Client: The target is the proteinase inhibitor I42 chagasin domain-containing protein from Zymomonas mobilis.

Target sequence: MKKMLLFFTFLLPTYCLAAPTEDINVKNNSNFEIKLPSNPTTGFGWMVKTIPDNVILTGMSYKQSDNCNGADGCGGEETLFFKALKKGKGNIILKYGRPFEKIPAKSTIKTVFVK

Starting binder sequence: GPGKYKVKVYIFTFRAEVDGKIKKYFYEARKYYYDKNEKLPSREEALKEFEKVKDAYVKFFEAND

A model of the two together, with the target as the first chain:
């Protein structure tokens, strides 16, 4: 009778979570920003889908890339300005696209912790 | 400076009822191109344009959720 040795190798699943460097930790009653690549010359922009009740959107700016040298159609960086009003946790959901287009653009989620 | 865009953004926060629930929405009326000779819309003018598209904007987000 042949002895058969079965070796069970335990493959541990390695969950490589993208570190939530997109997590936002802020003090109560403070301002914070989210910076995202954007090209508004095509009518594209970041739209706010969701903000937690303890956060408000206070403004937005755009700065074209310095490498554009004034060229039309060259992109840059969009900055969204927020203020934290109350302690809590929640998600900011942002969508990149043109208003009224059905095809989904980029979506990003930022988890905000207000301490 | 030449080759830079400045923006003027008016933010309109509003609520709408969708499927029996009140939801909050944000509309950013934007001007992505600016130079010193360009007339920018007033907040009142931007609000009038937003009111024309408000319902379509709600439908847009509800369809792309």
């Amino acid at each position: 009778m042949k002895k058969m040795l079965l070796f069970f190798t335990f493959l541990l699943p390695t969950y490589c979570l993208a570190a939530p460097t997109e997590d936002i930790n802020v003090k109560n009653n403070s301002n914070f920003e989210i910076k995202l690549p954007s090209n508004p010359t095509t009518g594209f922009g970041w739209m706010v889908k969701t903000i937690p009740d303890n956060v408000i959107l206070t403004g937005m700016s755009y700065k074209q890339s310095d490498n554009c040298n004034g060229a039309d159609g060259c992109g840059g960086e969009e900055t969204l300005f927020f203020k934290a009003l109350k302690k809590g946790k929640g998600n900011i959901i942002l969508k990149y696209g043109r208003p009224f287009e059905k095809i989904p653009a980029k979506s990003t989620i930022k988890t905000v912790f207000v301490k | 400076g030449p080759g830079k865009y400045k923006v003027k953004v008016y933010i309109f926060t509003f609520r709408a009822e969708v499927d029996g629930k009140i939801k909050k929405y944000f509309y950013e009326a934007r001007k992505y191109y600016y130079d010193k000779n360009e007339k920018l819309p007033s907040r009142e003018e931007a609000l009038k344009e937003f009111e024309k598209v408000k319902d379509a904007y709600v439908k847009f987000f509800e369809a792309n959720d």

Consultant: All the structures and changes in binding discussed here are predicted, not measured.

Client: What does Y32->W + E62->D do to the binder?

Consultant: Predicted affinity falls. Y32, on the binder's second strand, rests against target P40, while E62 in its helix has no stable partner. The mutant cannot be placed reliably on the target. Tryptophan may be too bulky beside P40, but the effects of the two replacements cannot be separated.

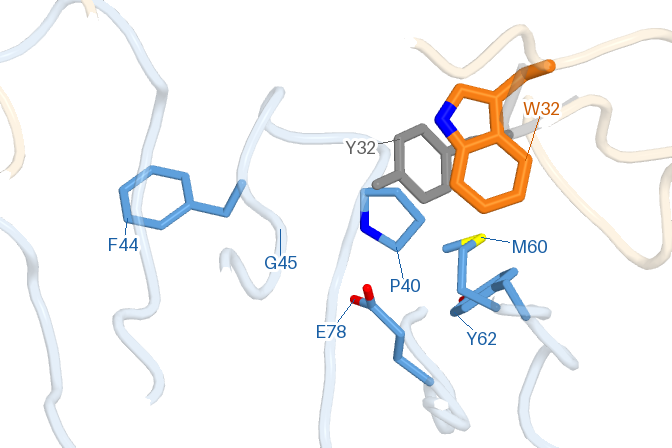
Y32->W near target P40, M60 and Y62, with the old side chain in gray, the new one in orange and target residues in blue. In every panel, a dashed line is a polar contact in that particular model; the text counts only contacts that most of the models share.

Client: What about Y32->I + F60->V?

Consultant: This mutant is disfavored by the calculation. It removes the ring that meets target P40 and a helix ring that lies against target M47 and P99. Smaller, branched side chains might cover these surfaces less well, but no dependable binding arrangement emerges, and either replacement could be responsible.

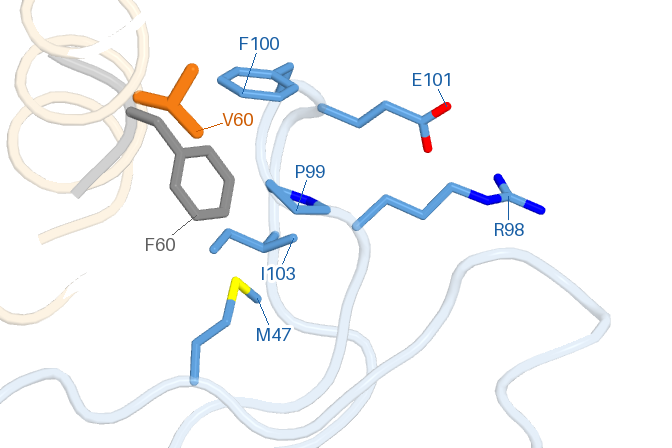
F60->V near target M47, P99 and F100.

Client: And Y32->F + Y57->F?

Consultant: It is a poorer predicted binder. Binder Y32 touches target P40, and Y57 in the helix touches target M47 and P99. Each loses only its hydroxyl, yet the mutant's placement becomes uncertain. The parent's packing contacts do not explain that.

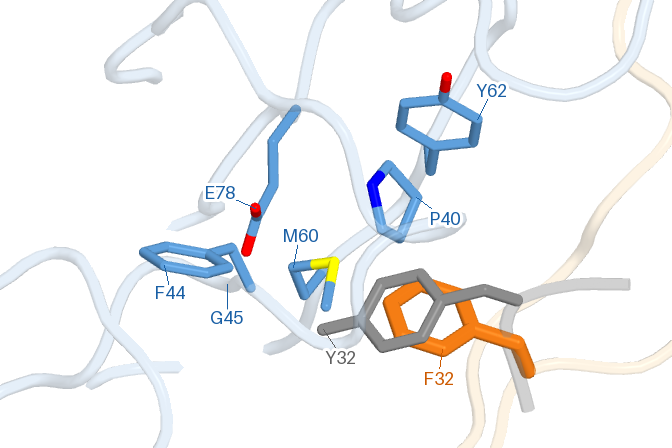
Y32->F near target P40, Y62 and E78.

Client: How does K24->M fare?

Consultant: It comes out behind in the prediction. K24, on the binder's second strand, only grazes target K49 and D53, and the methionine mutant has no well-defined position on the target. Losing a positive charge near D53 may matter, though such light contact is thin evidence.

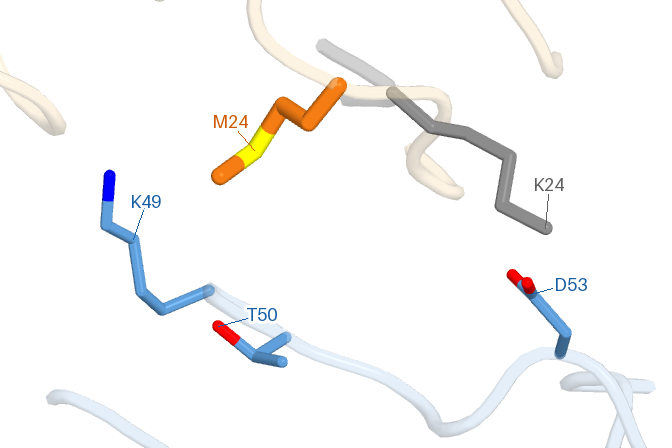
K24->M laid onto the parent's pose, near target K49, T50 and D53.

Client: What happens with N64->Q?

Consultant: Predicted affinity is essentially unchanged. The backbone of N64, at the end of the binder's helix, hydrogen-bonds to target K95, whereas the longer glutamine just brushes target K95 and P104. That bond appears dispensable. The parent sequence stays as it is.

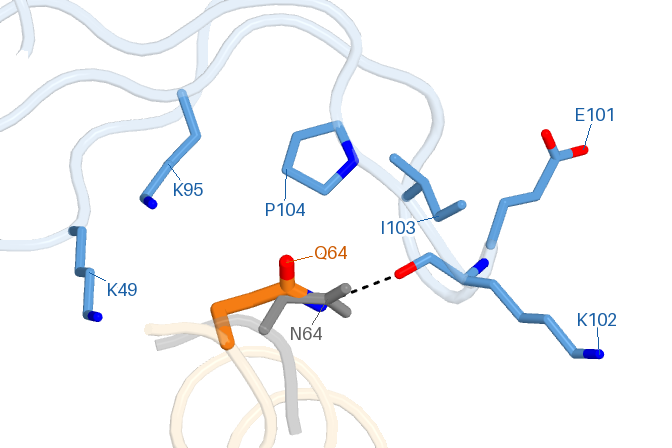
N64->Q near target K49, K95 and P104.

Client: And R30->I?

Consultant: That is expected to reduce affinity. From the binder's second strand, R30 hydrogen-bonds to the backbone of target W46, lies against target M60 and forms a salt bridge with target E78. Isoleucine can supply neither polar interaction, which may be why no reliable complex is predicted.

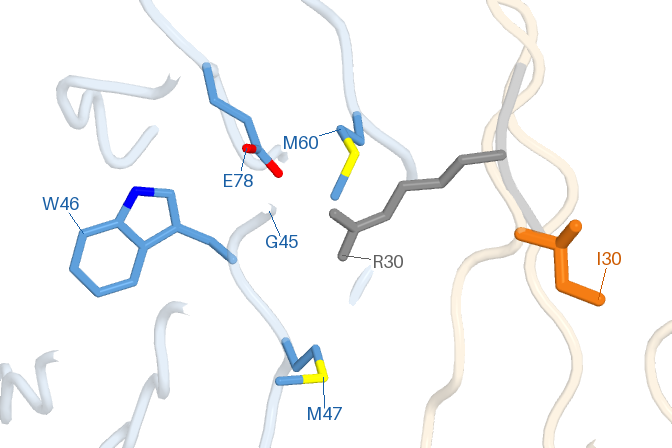
R30->I laid onto the parent's pose, near target W46, M60 and E78.

Client: What does Y5->I do?

Consultant: It comes out level with the parent sequence and is not kept. Y5 sits in the loop before the binder's first strand, against target Y62. Isoleucine preserves that contact and also reaches target Q64, with no evident benefit.

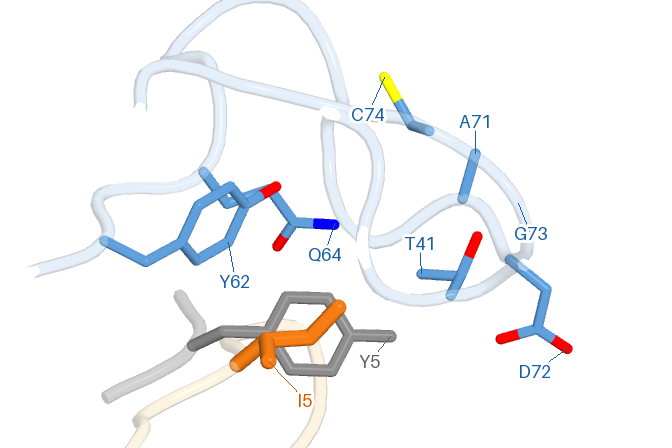
Y5->I near target T41, Y62 and Q64.

Client: And Y5->V?

Consultant: The calculation has no real preference, so tyrosine stays. Valine also rests on target Y62. Together with isoleucine, it suggests that a modest nonpolar side chain serves about as well here as an aromatic ring.

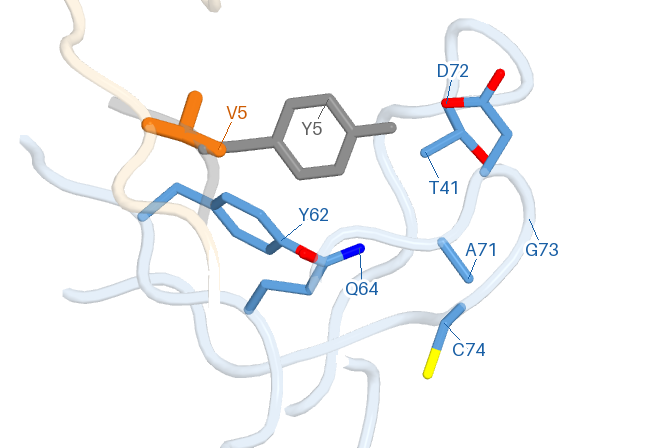
Y5->V near target T41, Y62 and Q64.

Client: What about R30->V?

Consultant: Predicted affinity falls, and the binding arrangement is uncertain. Valine generally suits a strand, but like isoleucine it cannot pair with target E78 or offer a side-chain hydrogen bond to target W46. Hydrophobicity alone seems insufficient at this position.

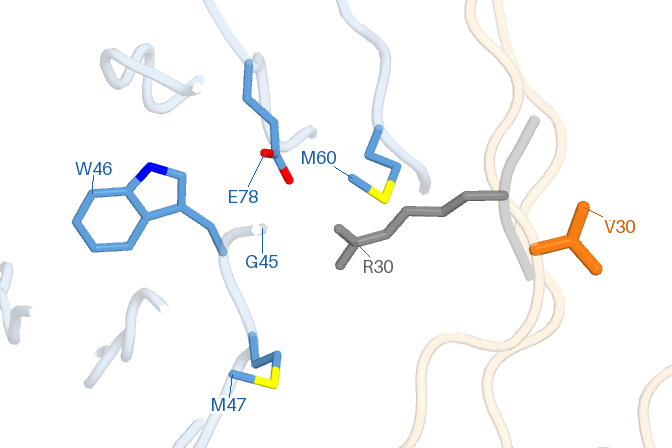
R30->V near target W46, M60 and E78.

Client: How does F61->L fare?

Consultant: Predicted affinity rises sharply. In the binder's helix, F61 contacts target M47, V48, K49 and K95, while leucine retains just M47 and K49. Meanwhile, the second strand engages further: binder K23 hydrogen-bonds to target T50, and binder K24 lies against target I51 and bonds to the backbone of target D53. Plausibly, the smaller, more adaptable side chain lets the binder settle in a way the rigid ring prevents. This mutant becomes the parent sequence.

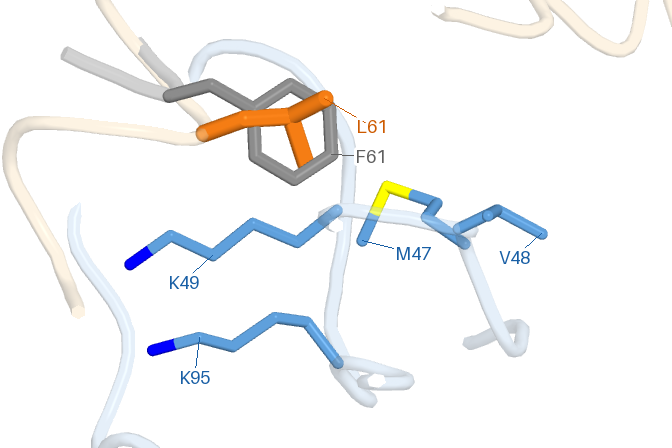
F61->L near target M47, V48, K49 and K95.

Client: On that parent, what does R30->K + Y32->F do?

Consultant: It is disfavored by the calculation. Lysine keeps arginine's links to target W46, M60 and E78 but no longer touches G45, and phenylalanine keeps tyrosine's contacts with target P40 and Y62. Elsewhere, binder F60 gains target P104, while binder K24 and F26 lose their packing against target I51 and V48, respectively. The strand may sit less snugly, though neither replacement can be singled out. Neither is kept.

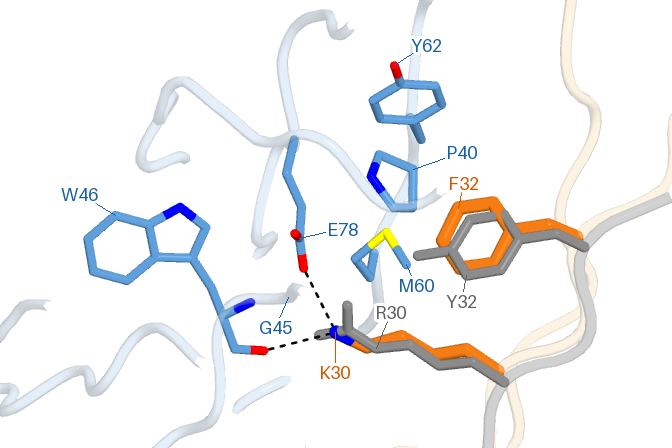
R30->K + Y32->F near target P40, W46, M60, Y62 and E78.

Client: And F26->V?

Consultant: This is a better predicted binder. F26, on the binder's second strand, faces a hydrophobic patch of target V48, I51, I56 and L57, and valine holds all but I56. Binder K24 gains a hydrogen bond to the backbone of target P52.

There are apparent costs: binder K23 loses its bond to target T50 and approaches the like-charged K49, while binder A56 and Y57 part from target F100 and M47, respectively. A compact, strand-favoring valine may simply fit better, though these mixed changes do not fully explain the outcome. V26 joins L61 in the parent sequence.

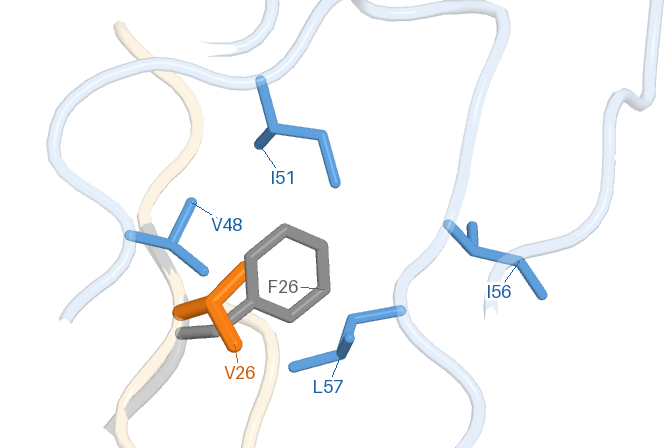
F26->V near target V48, I51, I56 and L57.

Client: What happens with Y34->R + Y57->W?

Consultant: The pair is expected to enhance affinity. Y34, in a binder loop, has no consistent partner, whereas arginine forms a salt bridge with target D72. In the helix, Y57 of this parent touches only target F100, but the broader tryptophan spans target M47, P99 and F100.

Binder K4 also pairs with target D66, and binder I11 and A56 pick up target T58 and F100, respectively. Binder K23 and E28 move clear of like charges, although V26 loses target I51. Both charge pairing and wider nonpolar coverage could contribute, and both replacements enter the parent sequence.

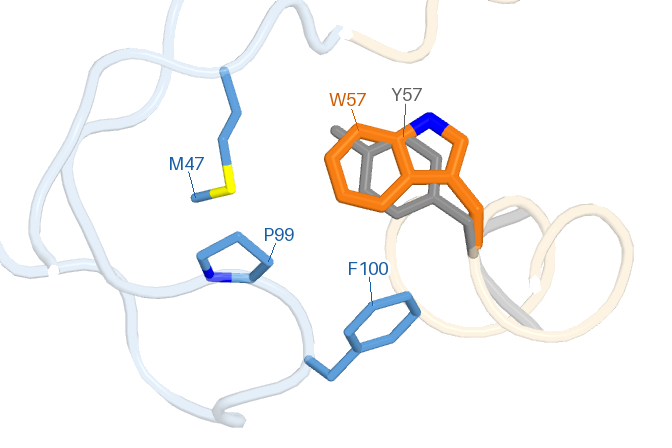
Y57->W near target M47, P99 and F100.

Client: What about R15->K?

Consultant: Predicted affinity holds about steady. R15, on the binder's first strand, forms a salt bridge with target D53, while the shorter lysine finds no lasting contact. The bridge seems to add little, as is common for charge pairs that compete with water. Arginine stays.

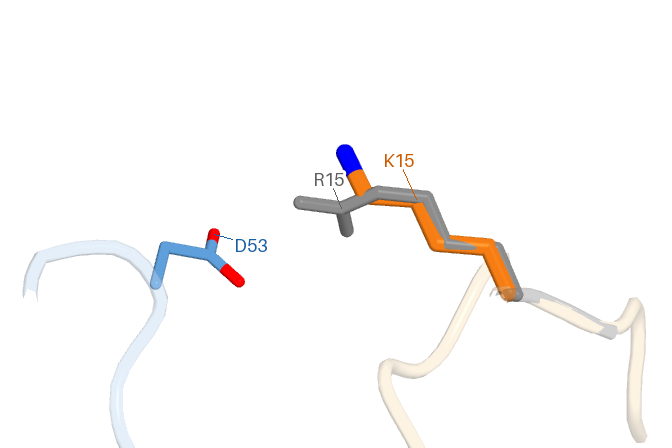
R15->K near target D53.

Client: And Y32->F by itself?

Consultant: It is neither favored nor disfavored. Either ring lies against target P40 and Y62, so the hydroxyl appears unnecessary in this parent. Binder V26 regains target I51, while binder K4 loses target Q64 and D66 and binder Y5 loses its backbone bond to Q64. The parent sequence keeps tyrosine.

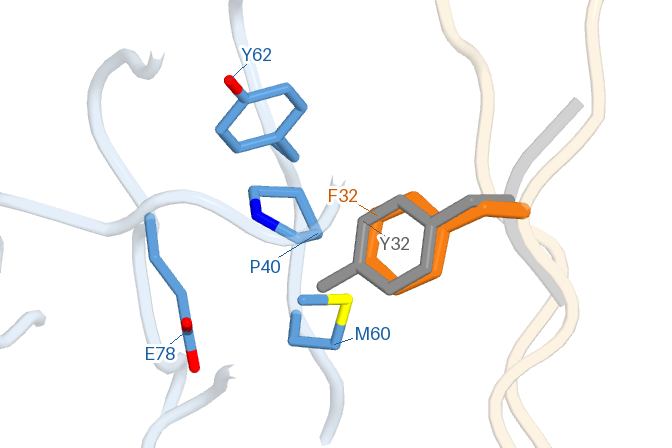
Y32->F near target P40, M60, Y62 and E78.

Client: How does V7->W fare?

Consultant: It comes out far behind in the prediction. V7, on the binder's first strand, fits against target M60, S61 and Y62. Tryptophan trades S61 for target P40, and the neighboring binder loop loses the contacts of K4 with target Q64 and D66, along with the backbone bond from Y5 to Q64. The large ring may wedge this edge apart. Those loop contacts also vanish with Y32->F at no clear cost, so their loss alone is not an explanation. Valine stays.

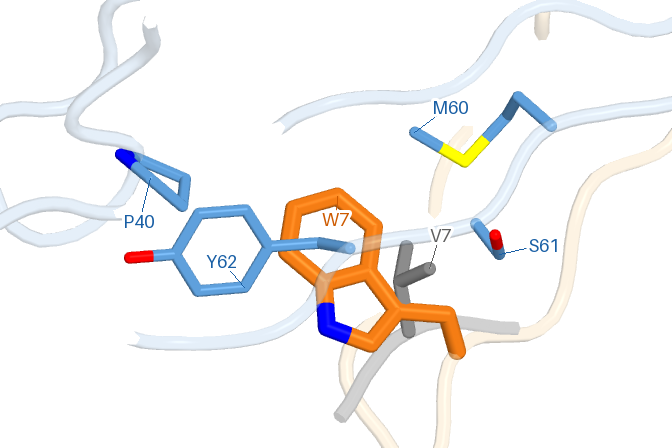
V7->W near target P40, M60, S61 and Y62.

Client: What does A56->V + F60->Y do?

Consultant: Predicted affinity barely moves. Both helix positions keep their partners: target F100 for valine, and target M47, P99, F100 and E101 for tyrosine, which adds hydrogen bonds to the target backbone at R98 and E101. Binder V26 regains target I51, but binder W57 loses target P99 and binder K23 nears the positive target K49. Gains and losses may cancel, and the pair is not carried forward.

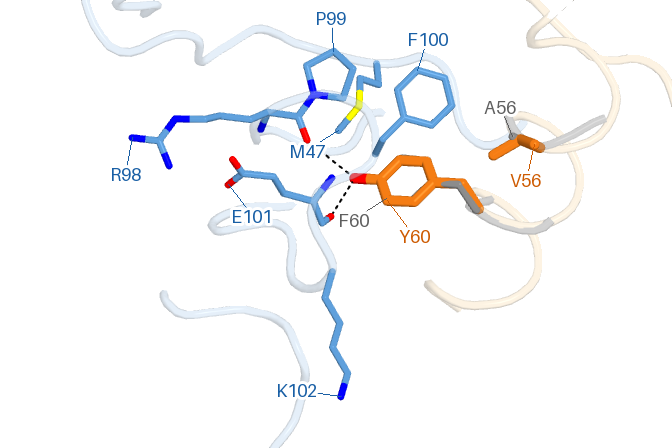
A56->V + F60->Y near target M47, R98, P99, F100 and E101.

Client: And Y32->F + W57->F?

Consultant: This is a much poorer predicted binder. Binder F32 still meets target P40 and Y62, but where W57 covers target M47, P99 and F100, phenylalanine scarcely reaches M47. The binder also loses the K4 salt bridge to target D66 and the Y5 backbone bond to target Q64. Since Y32->F alone is neutral on the same parent and sheds those same bonds, the smaller ring at position 57 is the likely cause.

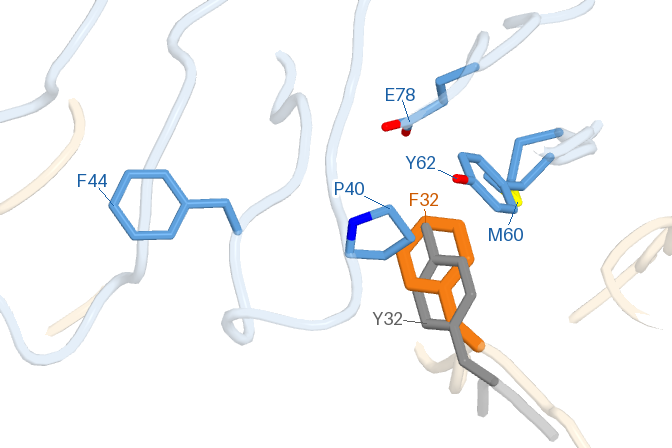
Y32->F near target P40, M60 and Y62.

Client: Which design is best overall?

Consultant: The one carrying F26->V + Y34->R + Y57->W + F61->L. It is a far better predicted binder than the starting design, and its interface is modelled with confidence.

Final binder sequence: GPGKYKVKVYIFTFRAEVDGKIKKYVYEARKYYRDKNEKLPSREEALKEFEKVKDAWVKFLEAND

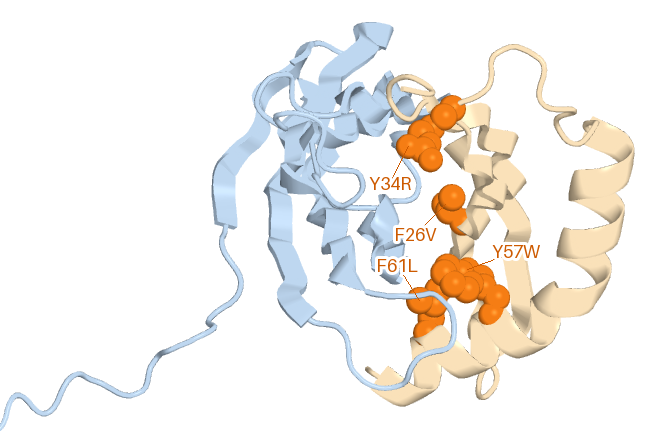
The whole final complex, with the target in pale blue, the binder in pale orange and side chains that differ from the start as orange spheres.

Client: So what does this target want from a binder?

Consultant: Along the binder's helix, the predictions favor broad aromatic coverage of target M47, P99 and F100, supplied by W57 and F60, with leucine preferred to phenylalanine at position 61 beside target K49. On the strands, they favor compact nonpolar side chains: V7 against target M60, S61 and Y62, and V26 against target V48 and L57. Binder V9 and I11 complete that surface, though no mutant tests them.

Among polar residues, the favored design keeps R30 for target E78 and the W46 backbone, and K24 for the target backbone at P52, D53 and V55. Binder R34 pairs with target D72, but its benefit is not separated from that of W57. Binder positions 5, 15 and 64 tolerate the replacements tried, and position 32 accepts tyrosine or phenylalanine in the final design.

The predictions argue against tryptophan at binder position 7, phenylalanine at 57, methionine at 24 and branched hydrophobic residues at 30. They suggest matching side-chain size to each site, since extra contacts alone do not reliably raise predicted affinity.